A tryptophan on a β-strand marks the binding site examined here, with helices and short loops forming the surface around it. The site belongs to a GIY-YIG catalytic domain protein from Bacillota, and the design was an 89-residue minibinder. All structures were predicted, and every statement about binding derives from computation on those models, not from measurement.

Target sequence: MCKVYALLCKDGSIYTGWTKDVQKRLKQHNDGKGAKYTKSHGPCTLLCTWECLSPSHALKLEYQIKKLSHEQKLILIENTKIKKSPSHF

Starting binder: QRYYRFARRASLKIARYYLGLSAKEIKWEVILLKDGKLGPLDLLLTITKKKTKKSRIFIVTVINNIGAFNFEGRNIILQLNPKDDDDEQ

This is the structural model for those sequences.
């Protein structure tokens, strides 16, 4: 299952990535083996994950999320974490 | 009405990939719940299976052609770009 994810880095910045295995990828980041950015700006914690349709969709979504402003990223993450289906209202 | 295009794209993708229904099998309706002017749109989508007249309701947050919603406890993220058919790989 392809997932797009967001990490909160030590400096308050948000790193976006995609993976087929979130737990494995997060461990790589925490071990300093994930990306130069997270190694330099770590430690990083997981904010959110999203399920997506395929690796090609994940790559495009990662790119689009990276282009969002910091505030837009926070809005996307916040709304995702607390939003519920209308069937619960 | 720009949000109608987002509503259409989101409804068709949700129907196809999460409900197993083609465009011919559904009707979709939208209510704009929130227009942040320069921020996110919140769309209330009603997807109705024509044959049974059963409906499912979704709240989708849209930012910069990115749609996010919750489905059965899962966070889902979709591209809502104009070229949907070529991007569904």
């Amino acid at each position: 299952m392809c997932k797009v994810y967001a990490l909160l880095c030590k400096d308050g910045s948000i790193y976006t990535g995609w993976t087929k295995d979130v737990q494995k990828r997060l461990k790589q980041h925490n071990d300093g083996k994930g990306a130069k950015y997270t190694k330099s700006h770590g430690p990083c914690t997981l904010l959110c994950t999203w399920e997506c349709l395929s690796p090609s969709h994940a790559l495009k979504l990662e790119y689009q999320i990276k282009k969002l402003s910091h505030e837009q990223k926070l809005i996307l993450i916040e709304n995702t974490k607390i939003k519920k289906s209308p069937s619960h209202f | 009405q720009r949000y109608y295009r987002f509503a259409r794209r989101a409804s068709l993708k949700i129907a196809r990939y999460y409900l197993g229904l083609s465009a011919k099998e559904i009707k979709w309706e939208v209510i704009l719940l929130k227009d942040g002017k320069l921020g996110p749109l919140d769309l209330l989508l009603t997807i109705t299976k024509k044959k049974t007249k059963k409906s499912r309701i979704f709240i989708v947050t849209v930012i910069n052609n990115i749609g996010a919603f919750n489905f059965e406890g899962r966070n889902i993220i979709l591209q809502l770009n104009p070229k949907d058919d070529d991007d569904e790989q």

The binder's fifth strand paired with the target strand bearing Trp50 and Glu51, while its first helix rested on target Leu53. Each candidate was built on the best design so far, called the reference, and compared with it. Replacements always refer to the binder.

## Candidate 1

Phe58Asp + Ala68Ser was predicted to destabilize the complex severely, leaving no reliable binding mode. Phe58, on the third strand, had no lasting target contact, and Ala68, on the fourth, only grazed target Trp50, Leu76 and Thr80. Both became more polar, which may have weakened the binder's own packing.

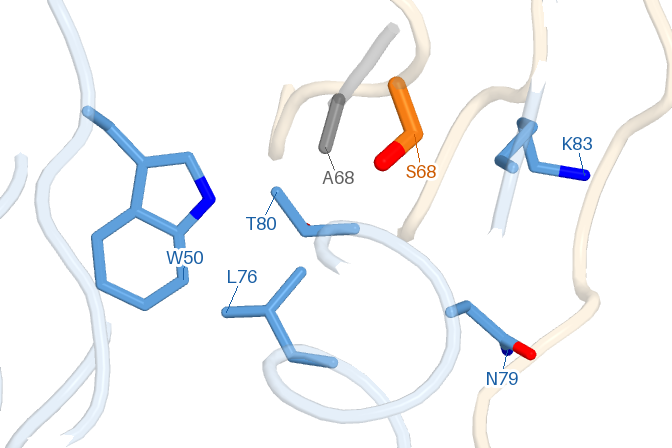
Ala68Ser, overlaid on the reference pose near target Trp50, Leu76 and Thr80, with the old side chain gray, the new one orange and target residues blue. Dashes in these pictures mark polar contacts in a single prediction; only those that persist from model to model count as bonds in the text.

## Candidate 2

With Asn65Gly + Asn81Asp, predicted affinity was lower. Both loop residues lost touch with target Gln64: Asn65 had brushed it, and Asn81 had formed a hydrogen bond. Aspartate lacks the amide's hydrogen-bond donor, a possible cause that new packing between binder Ile57 and target Phe89 did not offset.

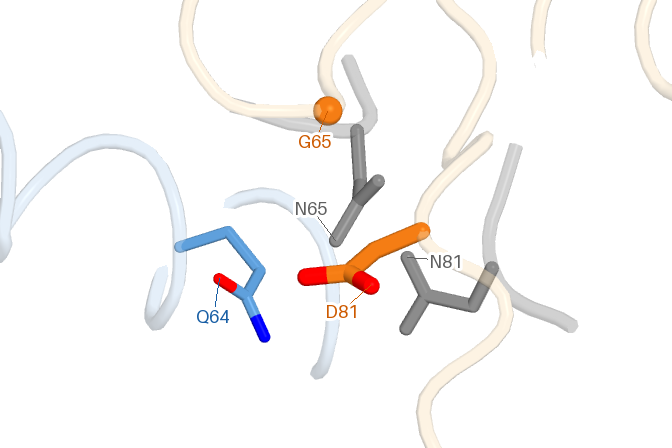
Asn81Asp and Asn65Gly beside target Gln64.

## Candidate 3

Tyr17Arg + Tyr18Asp brought a large predicted loss. Both tyrosines had packed against target Leu53 from the first helix, whereas the charged pair yielded no dependable complex. A leucine is probably better covered by aromatic rings than by groups that need water.

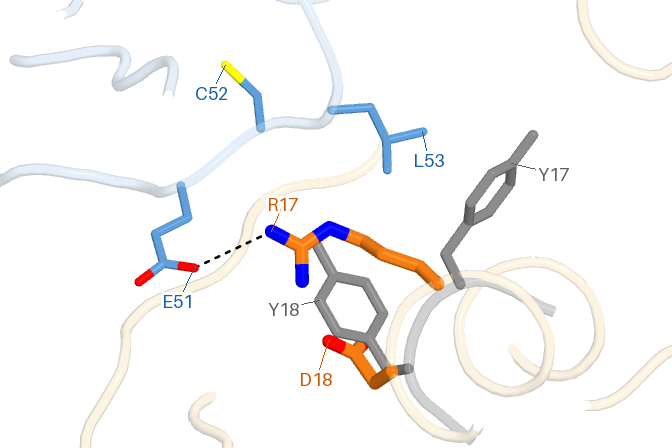
Tyr17Arg and Tyr18Asp near target Glu51, Cys52 and Leu53.

## Candidate 4

Asn65Gly + Asn81Ser was computed to be unfavorable. The shorter serine only skimmed target Gln64, losing the hydrogen bond, although binder Gln79 now packed there. Glycine again made no stable contact, and because candidate 2 shared it, added loop flexibility could equally explain both results.

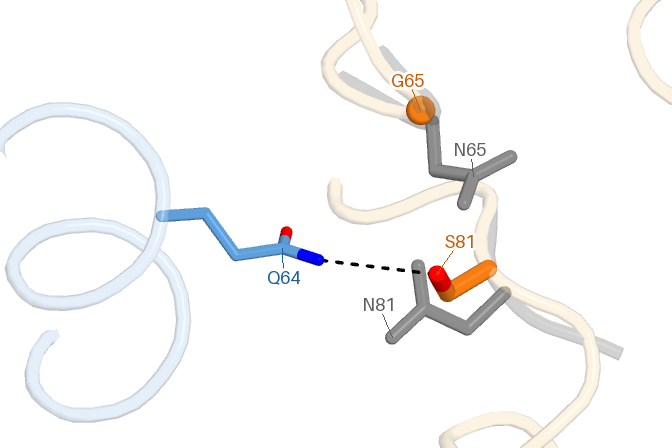
Asn81Ser and Asn65Gly beside target Gln64.

## Candidate 5

Asn70Gln + Leu78Pro was expected to hurt greatly, and the binder could no longer be placed with confidence. Asn70, on the fourth strand, had scarcely reached target Lys83, while Leu78 had packed on target Leu53. Proline restricts the backbone and lacks an amide hydrogen, so it may have distorted the pairing strand.

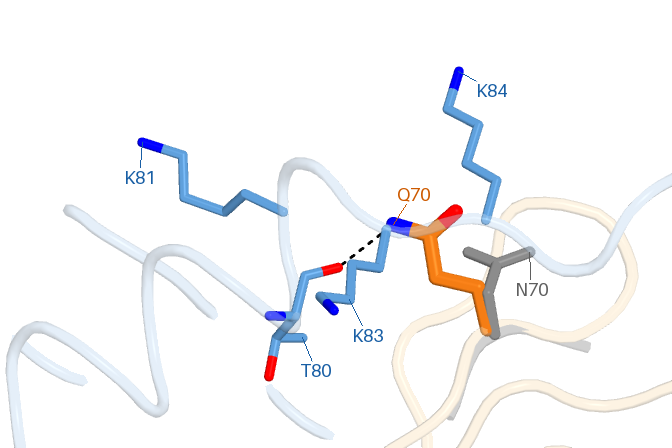
Asn70Gln near target Thr80, Lys81, Lys83 and Lys84.

## Candidate 6

For Tyr17Phe + Ile77Tyr, predicted affinity was far lower, with no trustworthy pose. Ile77, on the fifth strand, had packed against target Trp50 and Leu61 and bonded backbone to backbone with target Glu51. Phe17 retained a ring like the one that had covered target Leu53, making crowding by Tyr77 the likelier explanation.

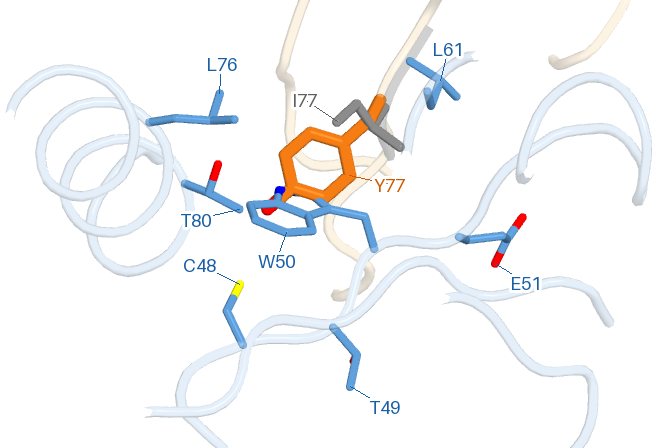
Ile77Tyr, overlaid on the reference pose near target Trp50, Glu51 and Leu61.

## Candidate 7

Asp42Glu + Phe58Pro was strongly unfavorable in the calculations. Neither original residue had contacted the target consistently, so contacts do not explain why a defined pose disappeared. As in candidate 1, removing Phe58 may have damaged the fold, here with a proline intruding into a strand.

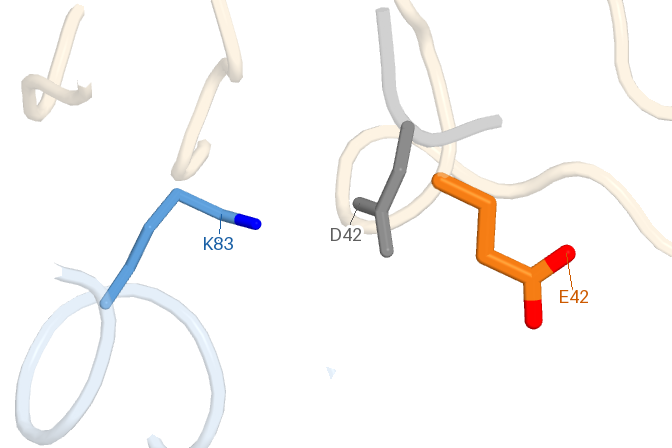
Asp42Glu, overlaid on the reference pose near target Lys83.

## Candidate 8

A predicted loss followed Arg74Thr + Gln89Met. On the fifth strand, threonine still packed against target Glu51 but could not reproduce the arginine's salt bridge, and terminal position 89 remained outside the interface. The missing charge pair probably outweighed gains elsewhere, including a hydrogen bond from binder Asn64 to target Gln72.

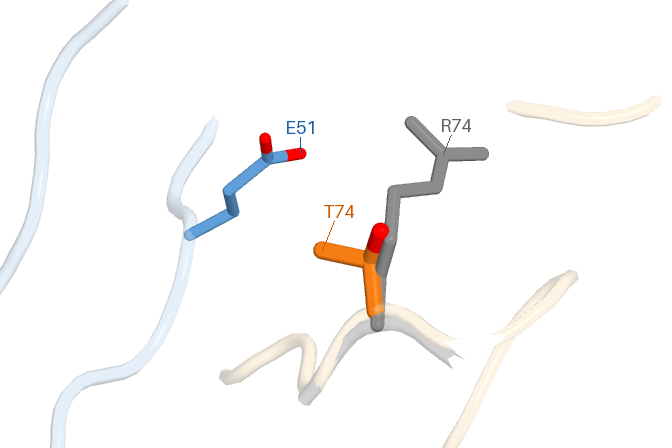
Arg74Thr beside target Glu51.

## Candidate 9

Asn70Glu + Ile77Trp was predicted to destabilize the complex greatly, and no convincing arrangement emerged. Glutamate might have suited target Lys83, which Asn70 had grazed. Tryptophan, however, was probably too bulky for the space Ile77 had filled against target Trp50 and Leu61.

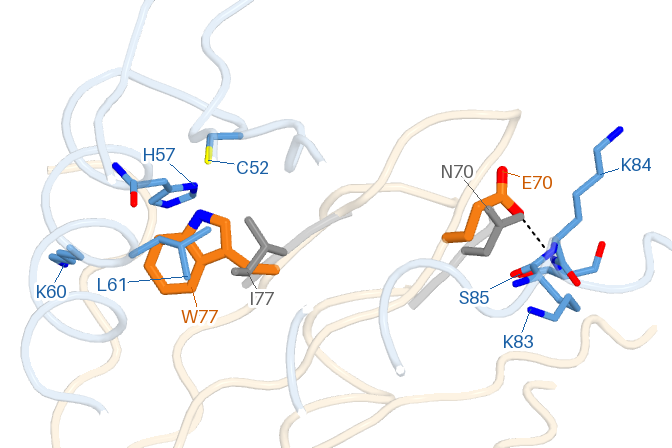
Ile77Trp and Asn70Glu with target residues including His57, Leu61 and Lys83.

## Candidate 10

Asn75Lys + Ile77Gln produced a steep predicted loss, leaving the binding mode unresolved. Both original residues had bonded to the backbone of target Glu51, and Asn75 had also packed on target Trp50 and Thr80. A long charged chain and a polar amide presumably fitted poorly into this close, largely nonpolar junction.

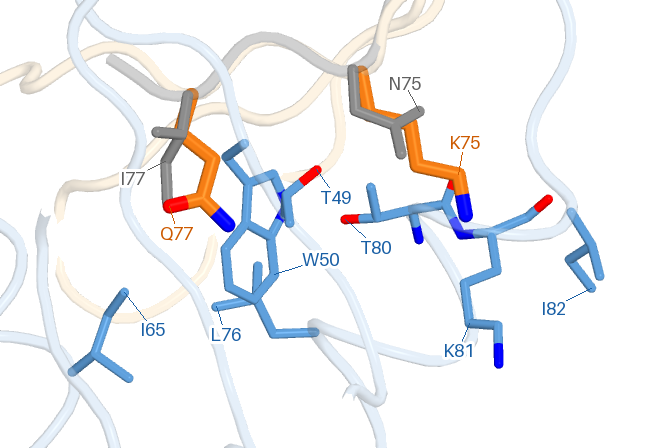
Ile77Gln and Asn75Lys, overlaid on the reference pose near target Trp50, Leu76 and Thr80.

## Candidate 11

Arg5Pro + Glu29Ser was predicted to stabilize the complex and became the reference. These positions, in the first helix and first strand, had no persistent target contact before or after. Any effect was apparently indirect, as binder Leu38 gained packing on target Ile75, and binder Gln79 on target Gln64.

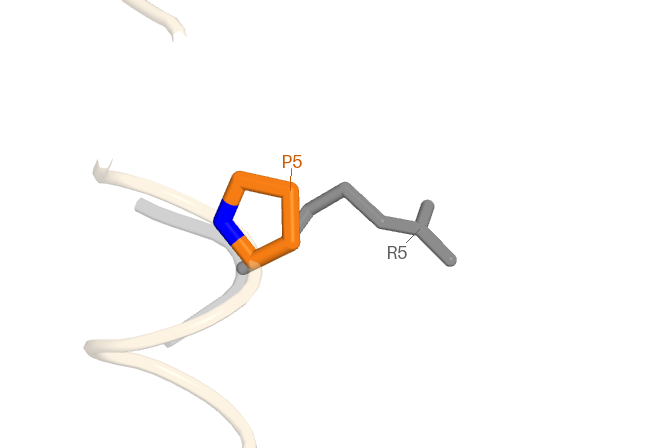
Arg5Pro, with no target residue close enough to be drawn.

## Candidate 12

Lys27Ser + Gln79Asn left predicted affinity essentially unchanged and was not retained. Position 27, on the first strand, stayed clear of the target. On the fifth, the shorter Asn79 kept target Leu61 but lost target Lys60 and Gln64, including the hydrogen bond. Binder Asn81 and Leu38 also lost contacts, while binder Asp84 gained packing on target Lys60, perhaps compensating.

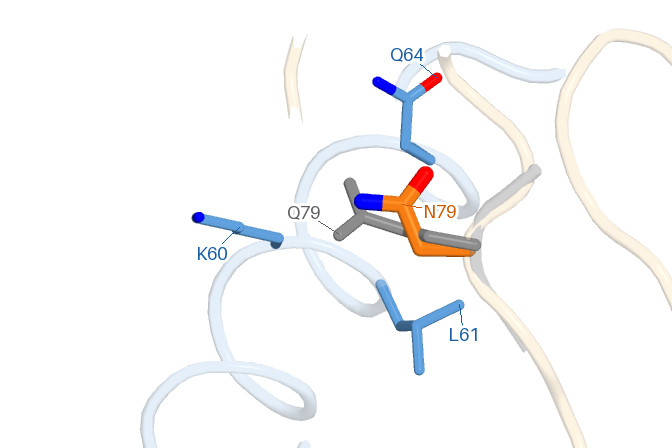
Gln79Asn near target Lys60, Leu61 and Gln64.

## Candidate 13

Thr61Ala + Ile77Pro was computed to be highly unfavorable and gave no credible complex. Thr61, on the third strand, had packed on target Asn79, and Ile77 on target Val4, Trp50 and Leu61. Alanine offers less surface, and proline cannot donate a backbone hydrogen bond, which probably disrupted pairing with target Glu51.

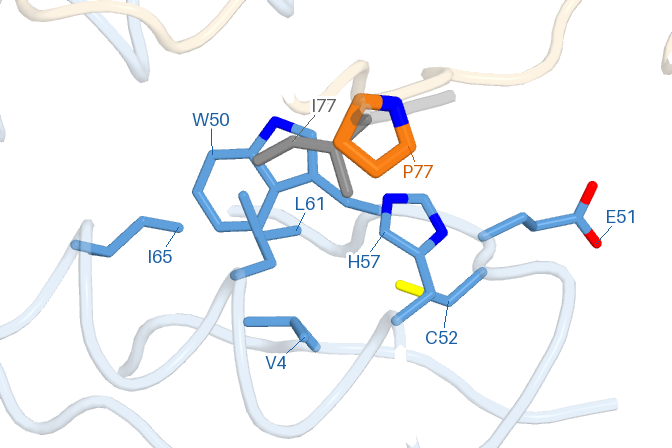
Ile77Pro among target Val4, Trp50, Glu51 and Leu61.

## Candidate 14

Pro40Glu + Asn65Tyr gave a predicted gain and was carried forward. Glu40, on the second strand, packed on target Ile75 as proline had, while Tyr65 lost the asparagine's glancing contact with target Gln64. Hydrogen bonds formed from binder Leu38, Thr61 and Asp84 to target Gln72, Asn79 and Lys60, respectively. This readjustment may have outweighed the loss of binder Ile63's packing on target Ile75 and Leu76 and of binder Gln79's hydrogen bond.

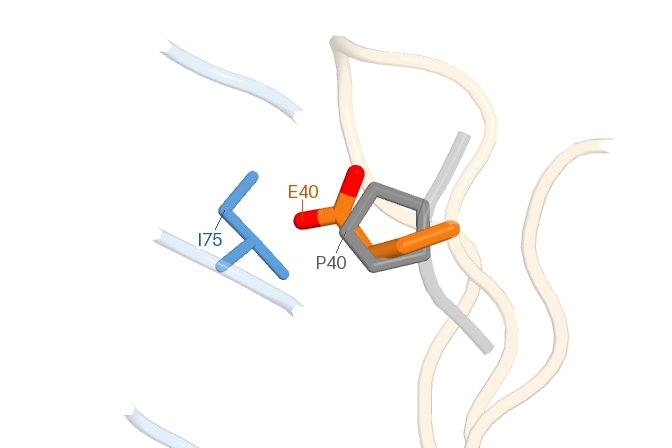
Pro40Glu beside target Ile75.

## Candidate 15

Phe6Leu + Gln79Asn was expected to help, and it replaced the reference. Position 6, in the first helix, made no lasting target contact. Binder Asn79 gave up target Lys60, kept target Leu61 and, unlike in candidate 12, hydrogen-bonded to target Gln64, suggesting that the shorter amide's value depended on context. Binder Ile63 regained target Leu76, although binder Asn64, Leu78 and Asp84 lost contacts.

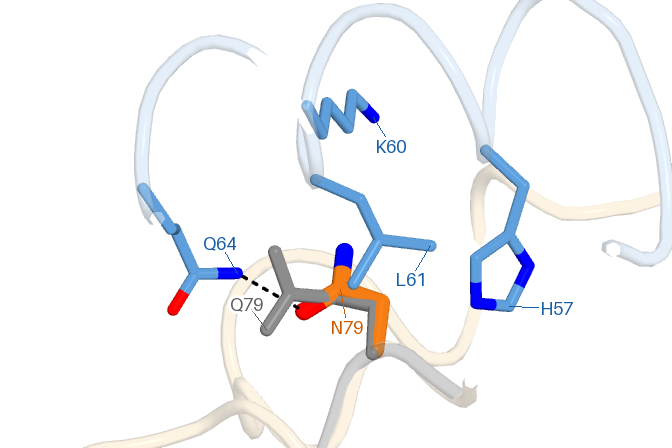
Gln79Asn near target His57, Lys60, Leu61 and Gln64.

## Candidate 16

With Ile63Thr + Ile77Val, predicted affinity fell sharply and the pose became uncertain. Ile63, on the third strand, had packed on target Gln72, Ile75 and Leu76, and Ile77 on target Val4, Trp50, Cys52 and Leu61. Both replacements preserved branching but were smaller, and threonine added polarity, so either could have loosened the hydrophobic packing.

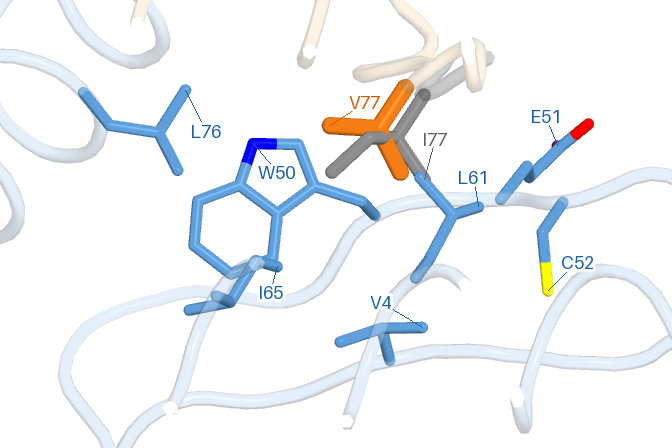
Ile77Val among target Val4, Trp50, Cys52 and Leu61.

## Candidate 17

Asp42Gln + Ile77Thr was predicted to destabilize the complex profoundly, again without a reliable pose. Asp42, on the second strand, had been only marginally in contact with target Asn79. The more probable cause was Thr77, which would bring a hydroxyl and less bulk to the nonpolar pocket by target Trp50.

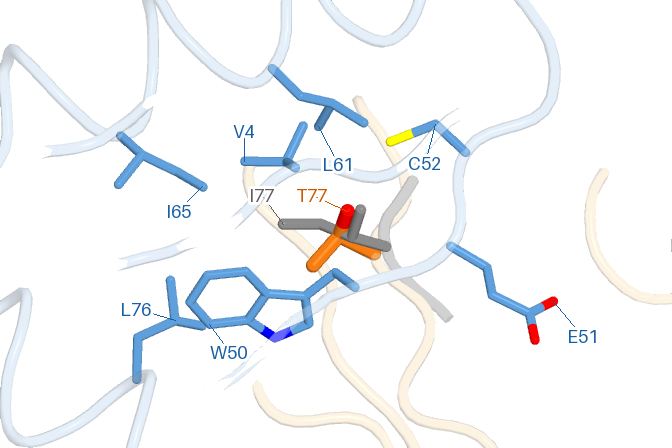
Ile77Thr among target Val4, Trp50, Cys52 and Leu61.

## The preferences of the site

The best design was candidate 15, which had accumulated Arg5Pro + Phe6Leu + Glu29Ser + Pro40Glu + Asn65Tyr + Gln79Asn. Its predicted affinity was far higher than that of the starting binder, and its interface was modelled with confidence.

Final binder: QRYYPLARRASLKIARYYLGLSAKEIKWSVILLKDGKLGELDLLLTITKKKTKKSRIFIVTVINYIGAFNFEGRNIILNLNPKDDDDEQ

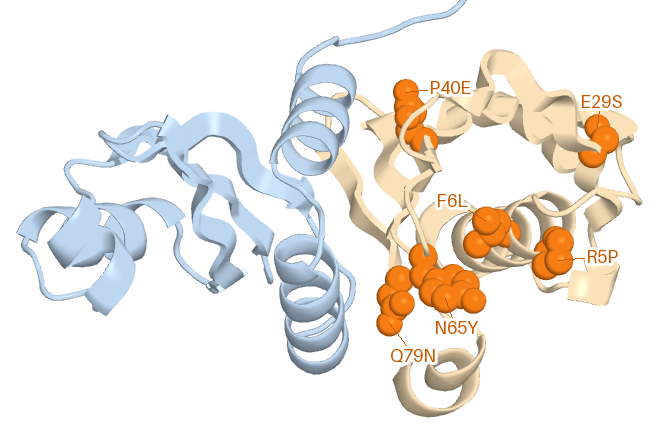
The final complex, with the target pale blue, the binder pale orange and side chains differing from the start as orange spheres.

Because replacements came in pairs, individual contributions remained inferences. The predictions favored a binder strand paired with target Glu51 through compact Asn75 and through Ile77, whose side chain lay against target Val4, Trp50, Cys52 and Leu61. Every candidate altering Ile77, whether to a larger, smaller or more polar residue or to proline, fared far worse in the models.

Around this center, the models favored aromatic residues at binder positions 17 and 18 over target Leu53, and aliphatic Leu38, Ile63 and Ile66 along the target surface that included Ile65, Ile75 and Leu76. Polar support came from salt bridges joining binder Arg74 to target Glu51 and binder Asp84 to target Lys60, and from hydrogen bonds joining binder Thr61 to target Asn79 and a binder amide at position 79 to target Gln64. The predictions argued against prolines in the third and fifth strands, polar groups on the hydrophobic contacts, and removal of binder Arg74 or Phe58, even though the latter had no steady hold on the target.